# Antibody Fv variants against Acidilobus lipoate–protein ligase

Target, lipoate–protein ligase from Acidilobus: MGTCEVKARKGLIRVSSEVVGGVIARVSITGDFMVIPEDKVFELEESLVNTRFDRGEVSGVVRRVLQGSSLVGCSEEDFVDAIMCSGEGDAA

Starting Fv, with heavy (HC) and light (LC) chains each numbered sequentially: VH: QVQLQESGAGLVKPSETLSLTCGVAGGSISGNFWSWIRQPPGKGLEWIGEIFNKNLIFYNPSLKSRVTISVDTSKSQFSLKLSSVTAADTAVYYCARLEVDDESIIGFAYWGQGTLVTVSS VL: DIQMTQSPSILSASVGDRVTITCRASQSIKGKLAWYQQKPGKAPTLVIYDAGKRQSGVPSRFSGTESGTEFTLTISSLQPDDFATYYCQQYYDVAFTFGQGTKLEIK

All structures and binding changes here are a model's predictions, not measurements.

## The HC loops and their surroundings

The first mutant is HC Lys54Arg, at a lysine with no stable target contact. Model output: essentially unaltered binding. Arginine finds no partner either, and the starting design stays the baseline.

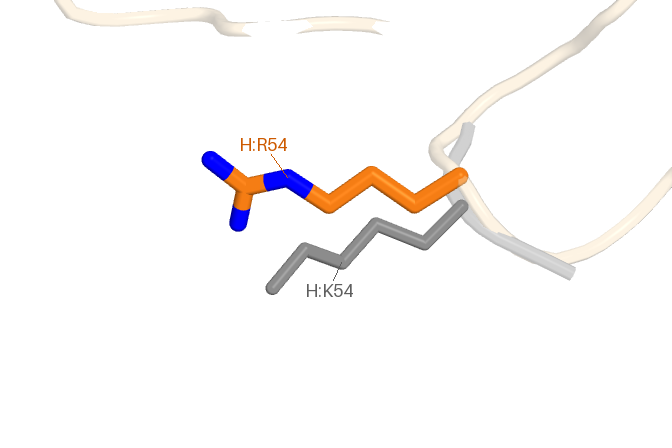
HC Lys54Arg, with the old side chain gray and the new one orange; target residues, blue in close-ups, are too distant to appear. Only one of the repeated predictions is pictured each time, with dashes for its possible hydrogen bonds; the text follows the consensus of the predictions, so the two can differ.

HC Asp102Trp replaces a residue whose backbone hydrogen-bonds to target Arg63. The predicted outcome is no real change in binding, and the substitution is not kept. The bond survives, probably because it comes from the main chain, although HC Phe52 loses contact with target Glu57.

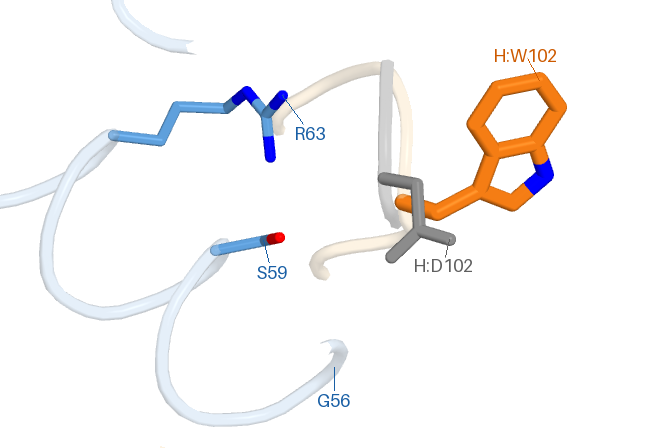
HC Asp102Trp with target Gly56, Ser59 and Arg63.

HC Gly31His adds a side chain where glycine grazes target Glu57. Note: it is expected to leave the complex about as strong as before. Histidine rests against target Arg52 and Glu57 and hydrogen-bonds to the latter, perhaps only repaying the cost of shedding water. Glycine stays.

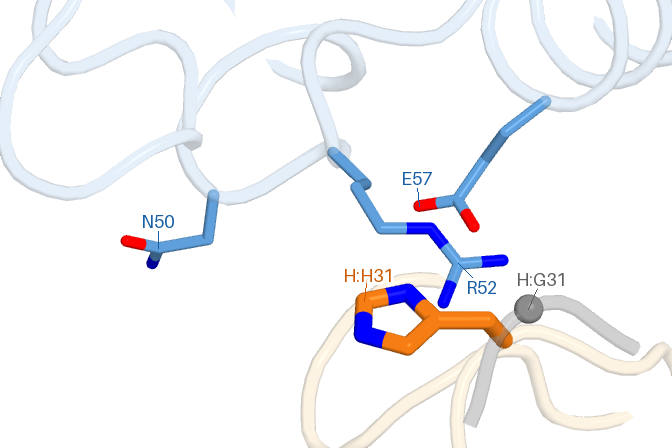
HC Gly31His with target Asn50, Arg52 and Glu57.

## Along the target helix from Glu57 to Val65

HC Glu50Arg reverses the charge of a residue that lies against target Arg64 and forms a salt bridge with it. Model output: impaired binding. No reliable pose emerges, but replacing an ion pair with two neighboring positive charges is a likely cause.

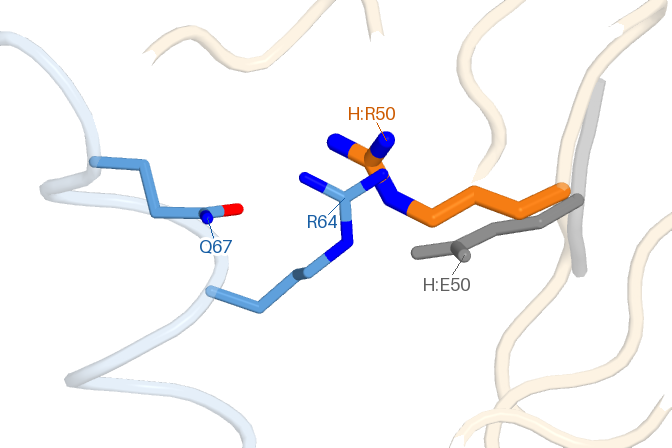
HC Glu50Arg overlaid on the baseline pose, with target Arg64 and Gln67.

Next is HC Phe52Asn + HC Ser104Glu + LC Gln55Leu + LC Val94Thr. In the baseline, HC Phe52 covers target Glu57 and Val61, HC Ser104 brushes target Arg63, and the LC Val94 backbone hydrogen-bonds to target Arg64. LC Gln55 has no lasting contact. The predicted outcome is a large loss of binding, with no dependable pose. Losing the phenylalanine's packing may contribute, but the four effects cannot be separated.

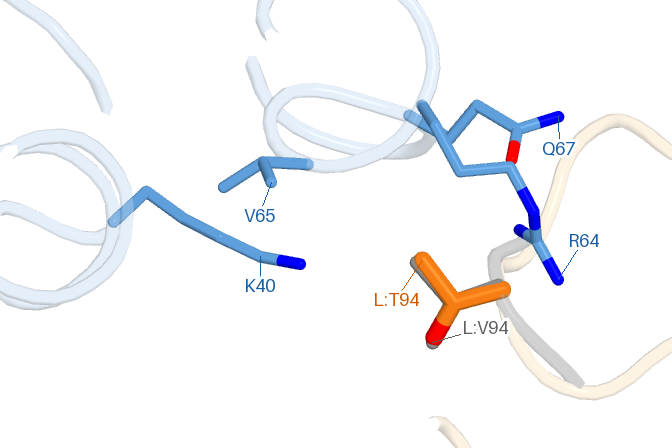
LC Val94Thr overlaid on the baseline pose, with target Lys40, Arg64, Val65 and Gln67.

HC Phe33Asn + HC Asp102Gly + HC Ser104Ala + HC Ile105Ala shrinks four side chains. HC Phe33 sits against target Gly60 and Arg64, and HC Ile105 against target Arg63, Arg64 and Gln67. The other two supply the backbone bond and light contact with target Arg63. Note: this set is expected to weaken the complex greatly. The pose is uncertain. Stripping nonpolar surface from around target Arg64 is a plausible cause, though no single substitution can be blamed.

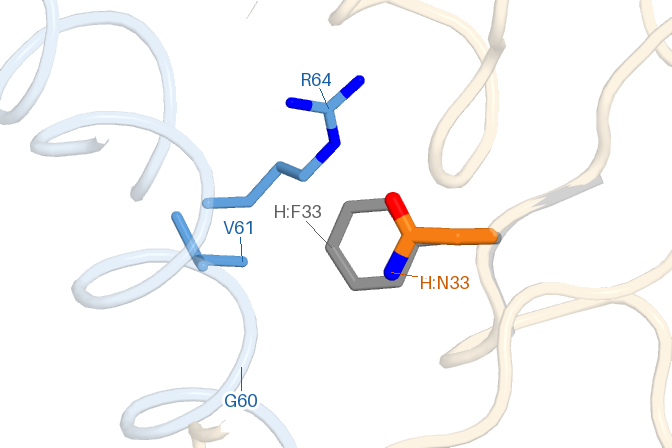
HC Phe33Asn overlaid on the baseline pose, with target Gly60, Val61 and Arg64.

HC Phe52Leu changes only the ring lying over target Glu57 and Val61. Model output: severely impaired binding. The Fv cannot be placed reliably. Leucine is nonpolar but shorter and branched, which suggests that reach or shape matters here.

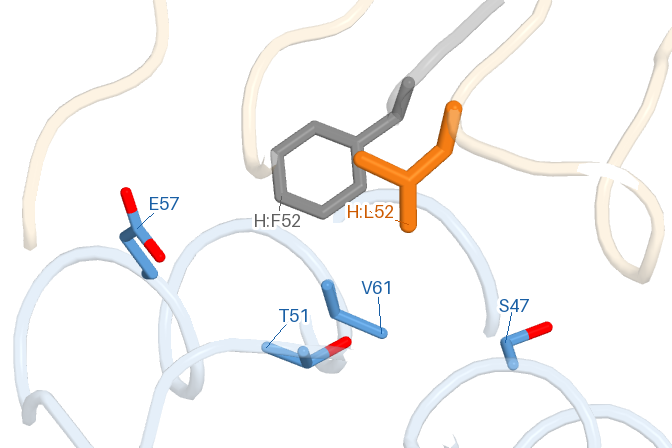
HC Phe52Leu with target Ser47, Thr51, Glu57 and Val61.

LC Phe96Gln puts an amide in place of a ring that presses against target Arg64. The predicted outcome is a loss of binding, so the baseline is still the starting design. The new contacts are uncertain, but glutamine probably offers the arginine a poorer surface than an aromatic ring does.

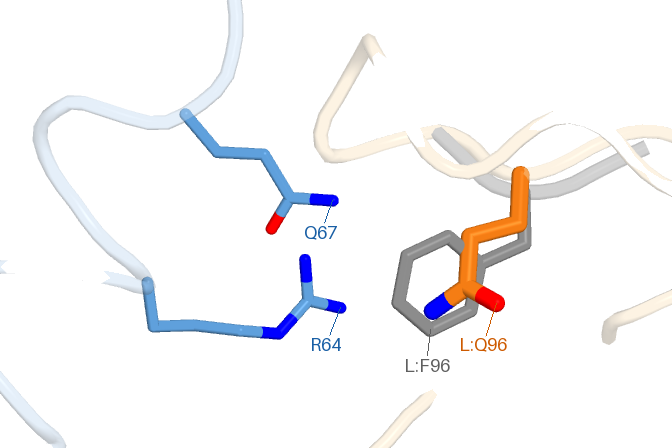
LC Phe96Gln with target Arg64 and Gln67.

HC Phe52Lys swaps the ring over target Glu57 and Val61 for a long, positively charged side chain. Note: it is expected to strengthen the complex greatly, and it becomes the baseline. Lysine keeps both contacts and adds a salt bridge to target Glu57. Nearby, HC Asn55 gains a backbone hydrogen bond to target Ser47, packing against target Val49 and a hydrogen bond to target Asn50, while HC Leu56 leaves target Val65. Lysine likely supplies the reach that leucine lacks, along with a complementary charge.

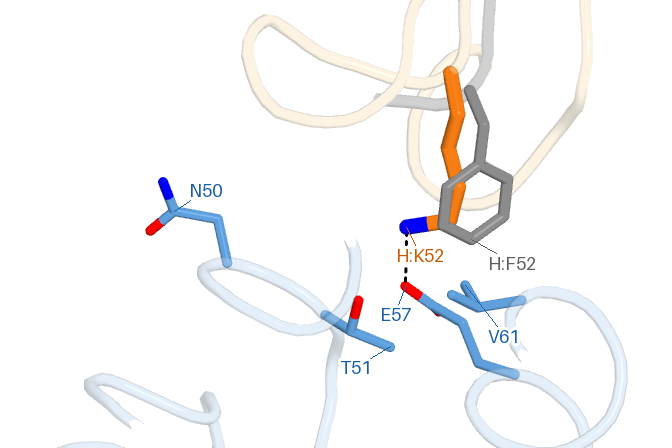
HC Phe52Lys with target Asn50, Thr51, Glu57 and Val61.

## Around target Asn50, Arg64 and Gln67

The next mutant is HC Glu50Asp + HC Asn55Tyr + HC Asp101Gln + LC Phe96Glu. HC Glu50 and LC Phe96 hold target Arg64, and the HC Asp101 backbone hydrogen-bonds to target Arg63. HC Asn55 has the contacts just described, plus a hydrogen bond to the backbone of target Glu46. Model output: severely impaired binding, without a trustworthy pose. A shorter acid and a missing ring may disrupt the arginine's site, and tyrosine may not fit the asparagine's network, but none of these is tested alone.

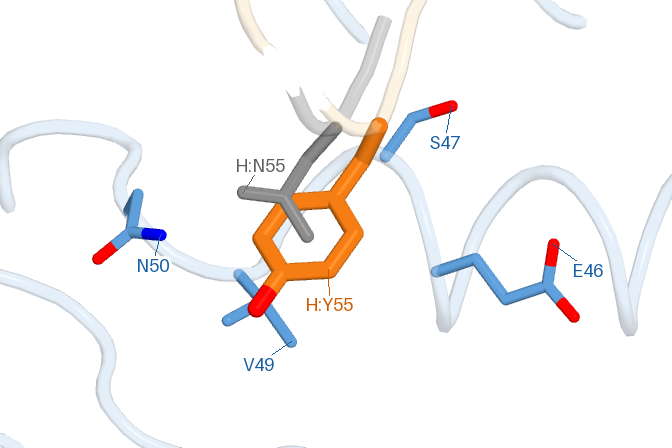
HC Asn55Tyr overlaid on the baseline pose, with target Glu46, Ser47, Val49 and Asn50.

LC Tyr91Ser trims a residue whose backbone hydrogen-bonds to target Gln67. The predicted outcome is a gain in binding, and serine joins the baseline. The bond persists, and HC Leu98 now meets target Arg64. Removing the bulky ring may let the neighboring loops settle closer around that arginine.

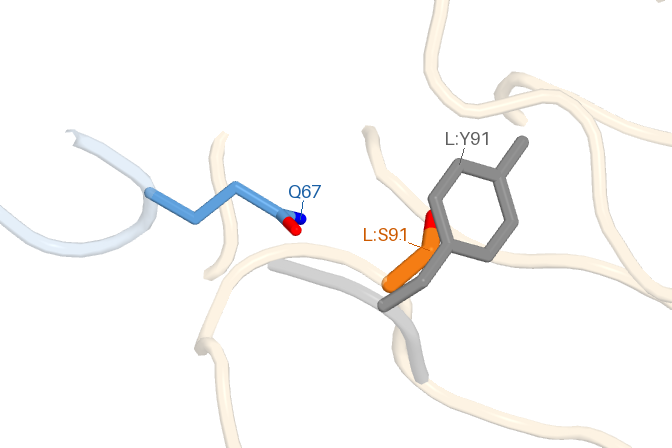
LC Tyr91Ser with target Gln67.

HC Lys54Arg is tried on this baseline, where the lysine lightly contacts target Asn50. Note: it is expected to weaken the complex, so lysine stays. Arginine makes the same marginal contact, which leaves the loss unexplained. A substitution that is neutral in one background need not be neutral in another.

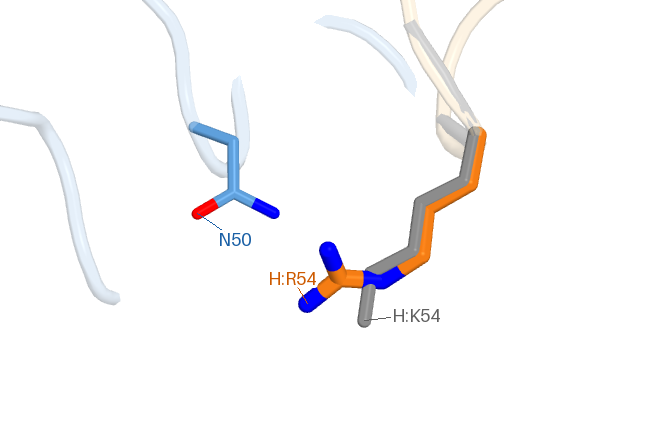
HC Lys54Arg with target Asn50.

HC Gly31Met + HC Phe33Tyr + HC Val100Ala + LC Asp93Lys alters the ring now resting on target Gly60, Val61 and Arg64, along with three peripheral residues. HC Gly31 grazes target Glu57, HC Val100 brushes target Gly60 and Arg63, and LC Asp93 skirts target Arg64, Gln67 and Gly68. Model output: severely impaired binding, with the pose unresolved. The added hydroxyl could crowd the helix, or lysine could repel target Arg64; this mutant cannot distinguish the causes.

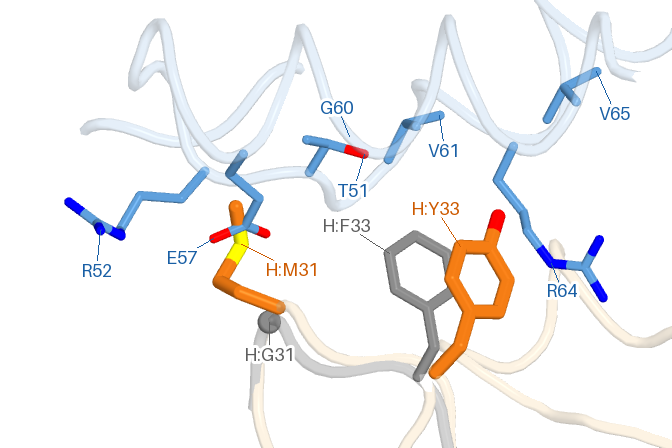
HC Phe33Tyr + HC Gly31Met overlaid on the baseline pose, with target residues including Arg52, Glu57, Gly60, Val61 and Arg64.

HC Asn53Pro + HC Asn55Asp + HC Asp102Gly + LC Asp93Glu changes two asparagines that hydrogen-bond to target Asn50, with HC Asn53 engaging its backbone. The HC aspartate bonds to target Arg63, while the LC aspartate has only its glancing contacts. The predicted outcome is a large loss of binding, and no pose is convincing. Neither proline nor aspartate has asparagine's side-chain hydrogen-bond donor, which is one possible cause among several.

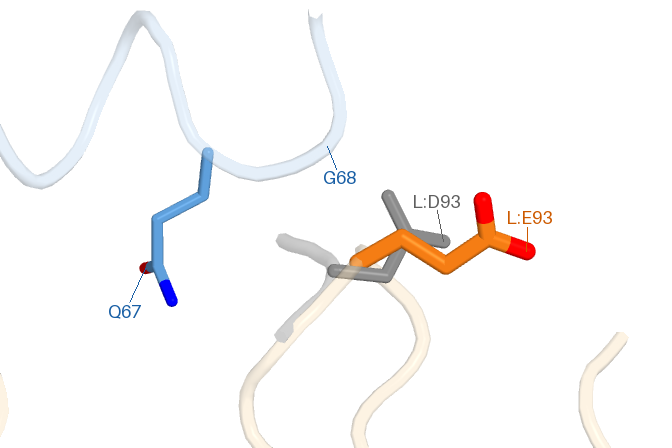
LC Asp93Glu overlaid on the baseline pose, with target Gln67 and Gly68.

## The HC loops at target Arg63 and Asn50

HC Glu103Phe replaces an acid that only brushes target Arg63. Note: it is expected to weaken the complex greatly, and it is dropped. The ring lies against target Glu76, outside the main site. An acidic surface is probably a poor partner for phenylalanine, though this contact hardly explains the size of the loss.

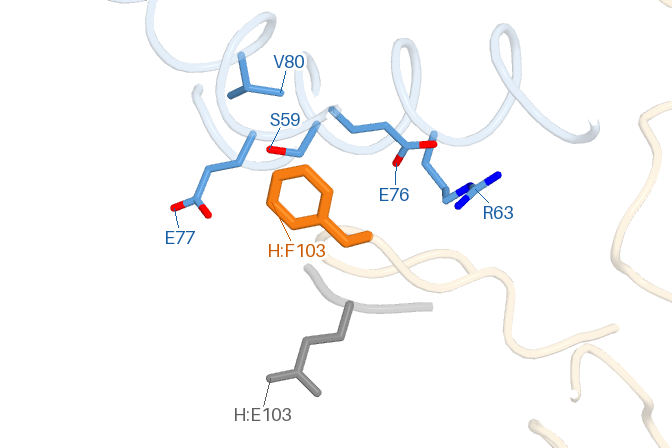
HC Glu103Phe with target Ser59, Arg63, Glu76, Glu77 and Val80.

In HC Ser30Gly + HC Asp101Ser + HC Glu103Gln + LC Ile29Leu, two of the old residues meet target Arg63: HC Asp101 through its backbone and HC Glu103 marginally. The other two have no persistent target contact. Model output: improved binding, and all four enter the baseline. The contacts are unchanged, so they neither explain the gain nor single out a substitution. Removing two acids may ease repulsion within this acidic HC loop or with target Glu76.

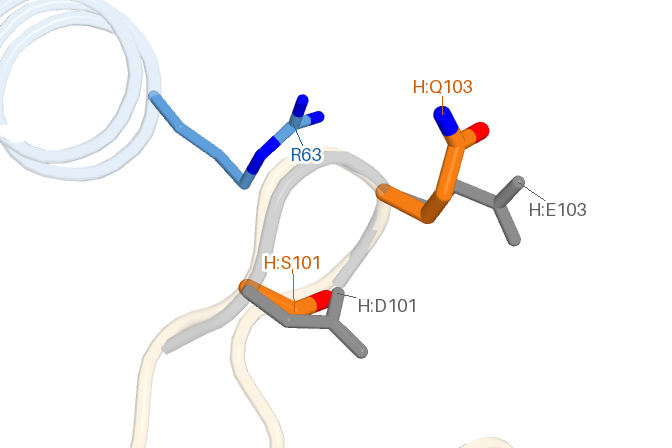
HC Asp101Ser + HC Glu103Gln with target Arg63.

HC Asn53Leu exchanges the amide bonded to the backbone of target Asn50 for a nonpolar group of similar size. The predicted outcome is a large loss of binding. Leucine makes no stable contact, and HC Leu56 leaves target Val61. HC Asn55 lets go of target Val49 and Asn50, bonding instead to the backbone of target Ser47. The HC Asn53 hydrogen bond appears to position this whole stretch of loop.

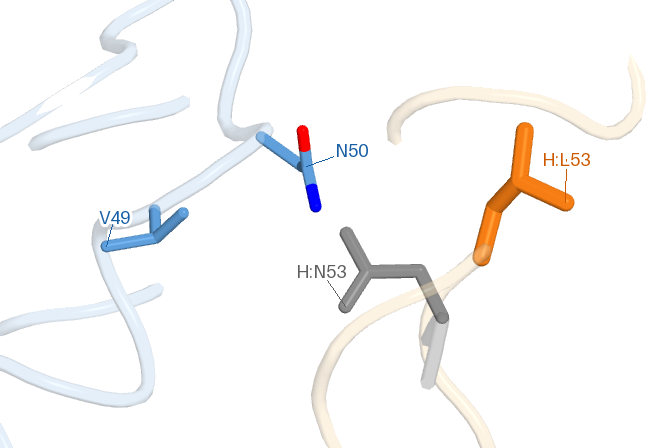
HC Asn53Leu with target Val49 and Asn50.

HC Asp102Gly, now on its own, removes the side chain from a residue whose backbone bonds to target Arg63. Note: it is expected to weaken the complex, so aspartate stays. Glycine only skims target Ser59 and Arg63, and both it and HC Ser101 lack the backbone bond. HC Val100 gains packing against target Arg63, but HC Ile105 loses target Arg64. Since tryptophan preserves the bond in the starting design, glycine's flexibility is a likelier cause than the missing charge.

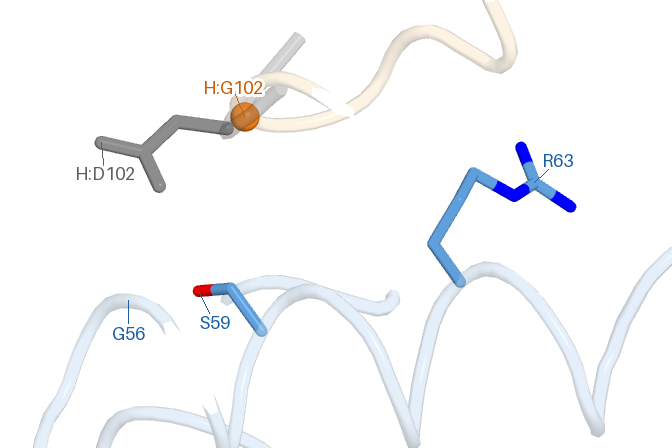
HC Asp102Gly with target Gly56, Ser59 and Arg63.

## The whole interface

The best design carries HC Ser30Gly + HC Phe52Lys + HC Asp101Ser + HC Glu103Gln + LC Ile29Leu + LC Tyr91Ser. Its interface is modelled with confidence, and it is predicted to bind far better than the start.

Its sequence: VH: QVQLQESGAGLVKPSETLSLTCGVAGGSIGGNFWSWIRQPPGKGLEWIGEIKNKNLIFYNPSLKSRVTISVDTSKSQFSLKLSSVTAADTAVYYCARLEVSDQSIIGFAYWGQGTLVTVSS VL: DIQMTQSPSILSASVGDRVTITCRASQSLKGKLAWYQQKPGKAPTLVIYDAGKRQSGVPSRFSGTESGTEFTLTISSLQPDDFATYYCQQSYDVAFTFGQGTKLEIK

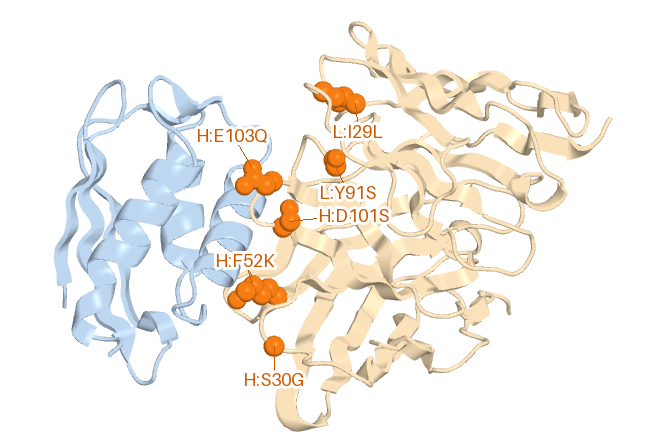
The final complex, with the target pale blue, the Fv pale orange and side chains that differ from the start as orange spheres.

The predictions favor a binder that surrounds target Arg64, with glutamate at HC 50 for the salt bridge and phenylalanine at LC 96 for packing. Single substitutions support both choices. HC Phe33, Phe58, Leu98 and Ile105 complete the nonpolar surroundings, though none is tested alone. At HC 52, lysine is favored, spanning target Val61 and pairing with target Glu57. Asparagines at HC 53 and 55 hold the target's Asn50 loop, with the more direct evidence at HC 53.

Backbone hydrogen bonds carry much of the rest: HC 101 and 102 to target Arg63, and LC 91, 92 and 94 to target Gln67, Gly68 and Arg64, respectively. Serine is favored over tyrosine at LC 91, and neutral polar residues at HC 101 and 103 belong to a favorable combination.

The predictions argue against arginine at HC 50, leucine at HC 52 or 53, glutamine at LC 96, glycine at HC 102 and phenylalanine at HC 103. Once HC Lys52 and LC Ser91 are in place, they also disfavor arginine at HC 54.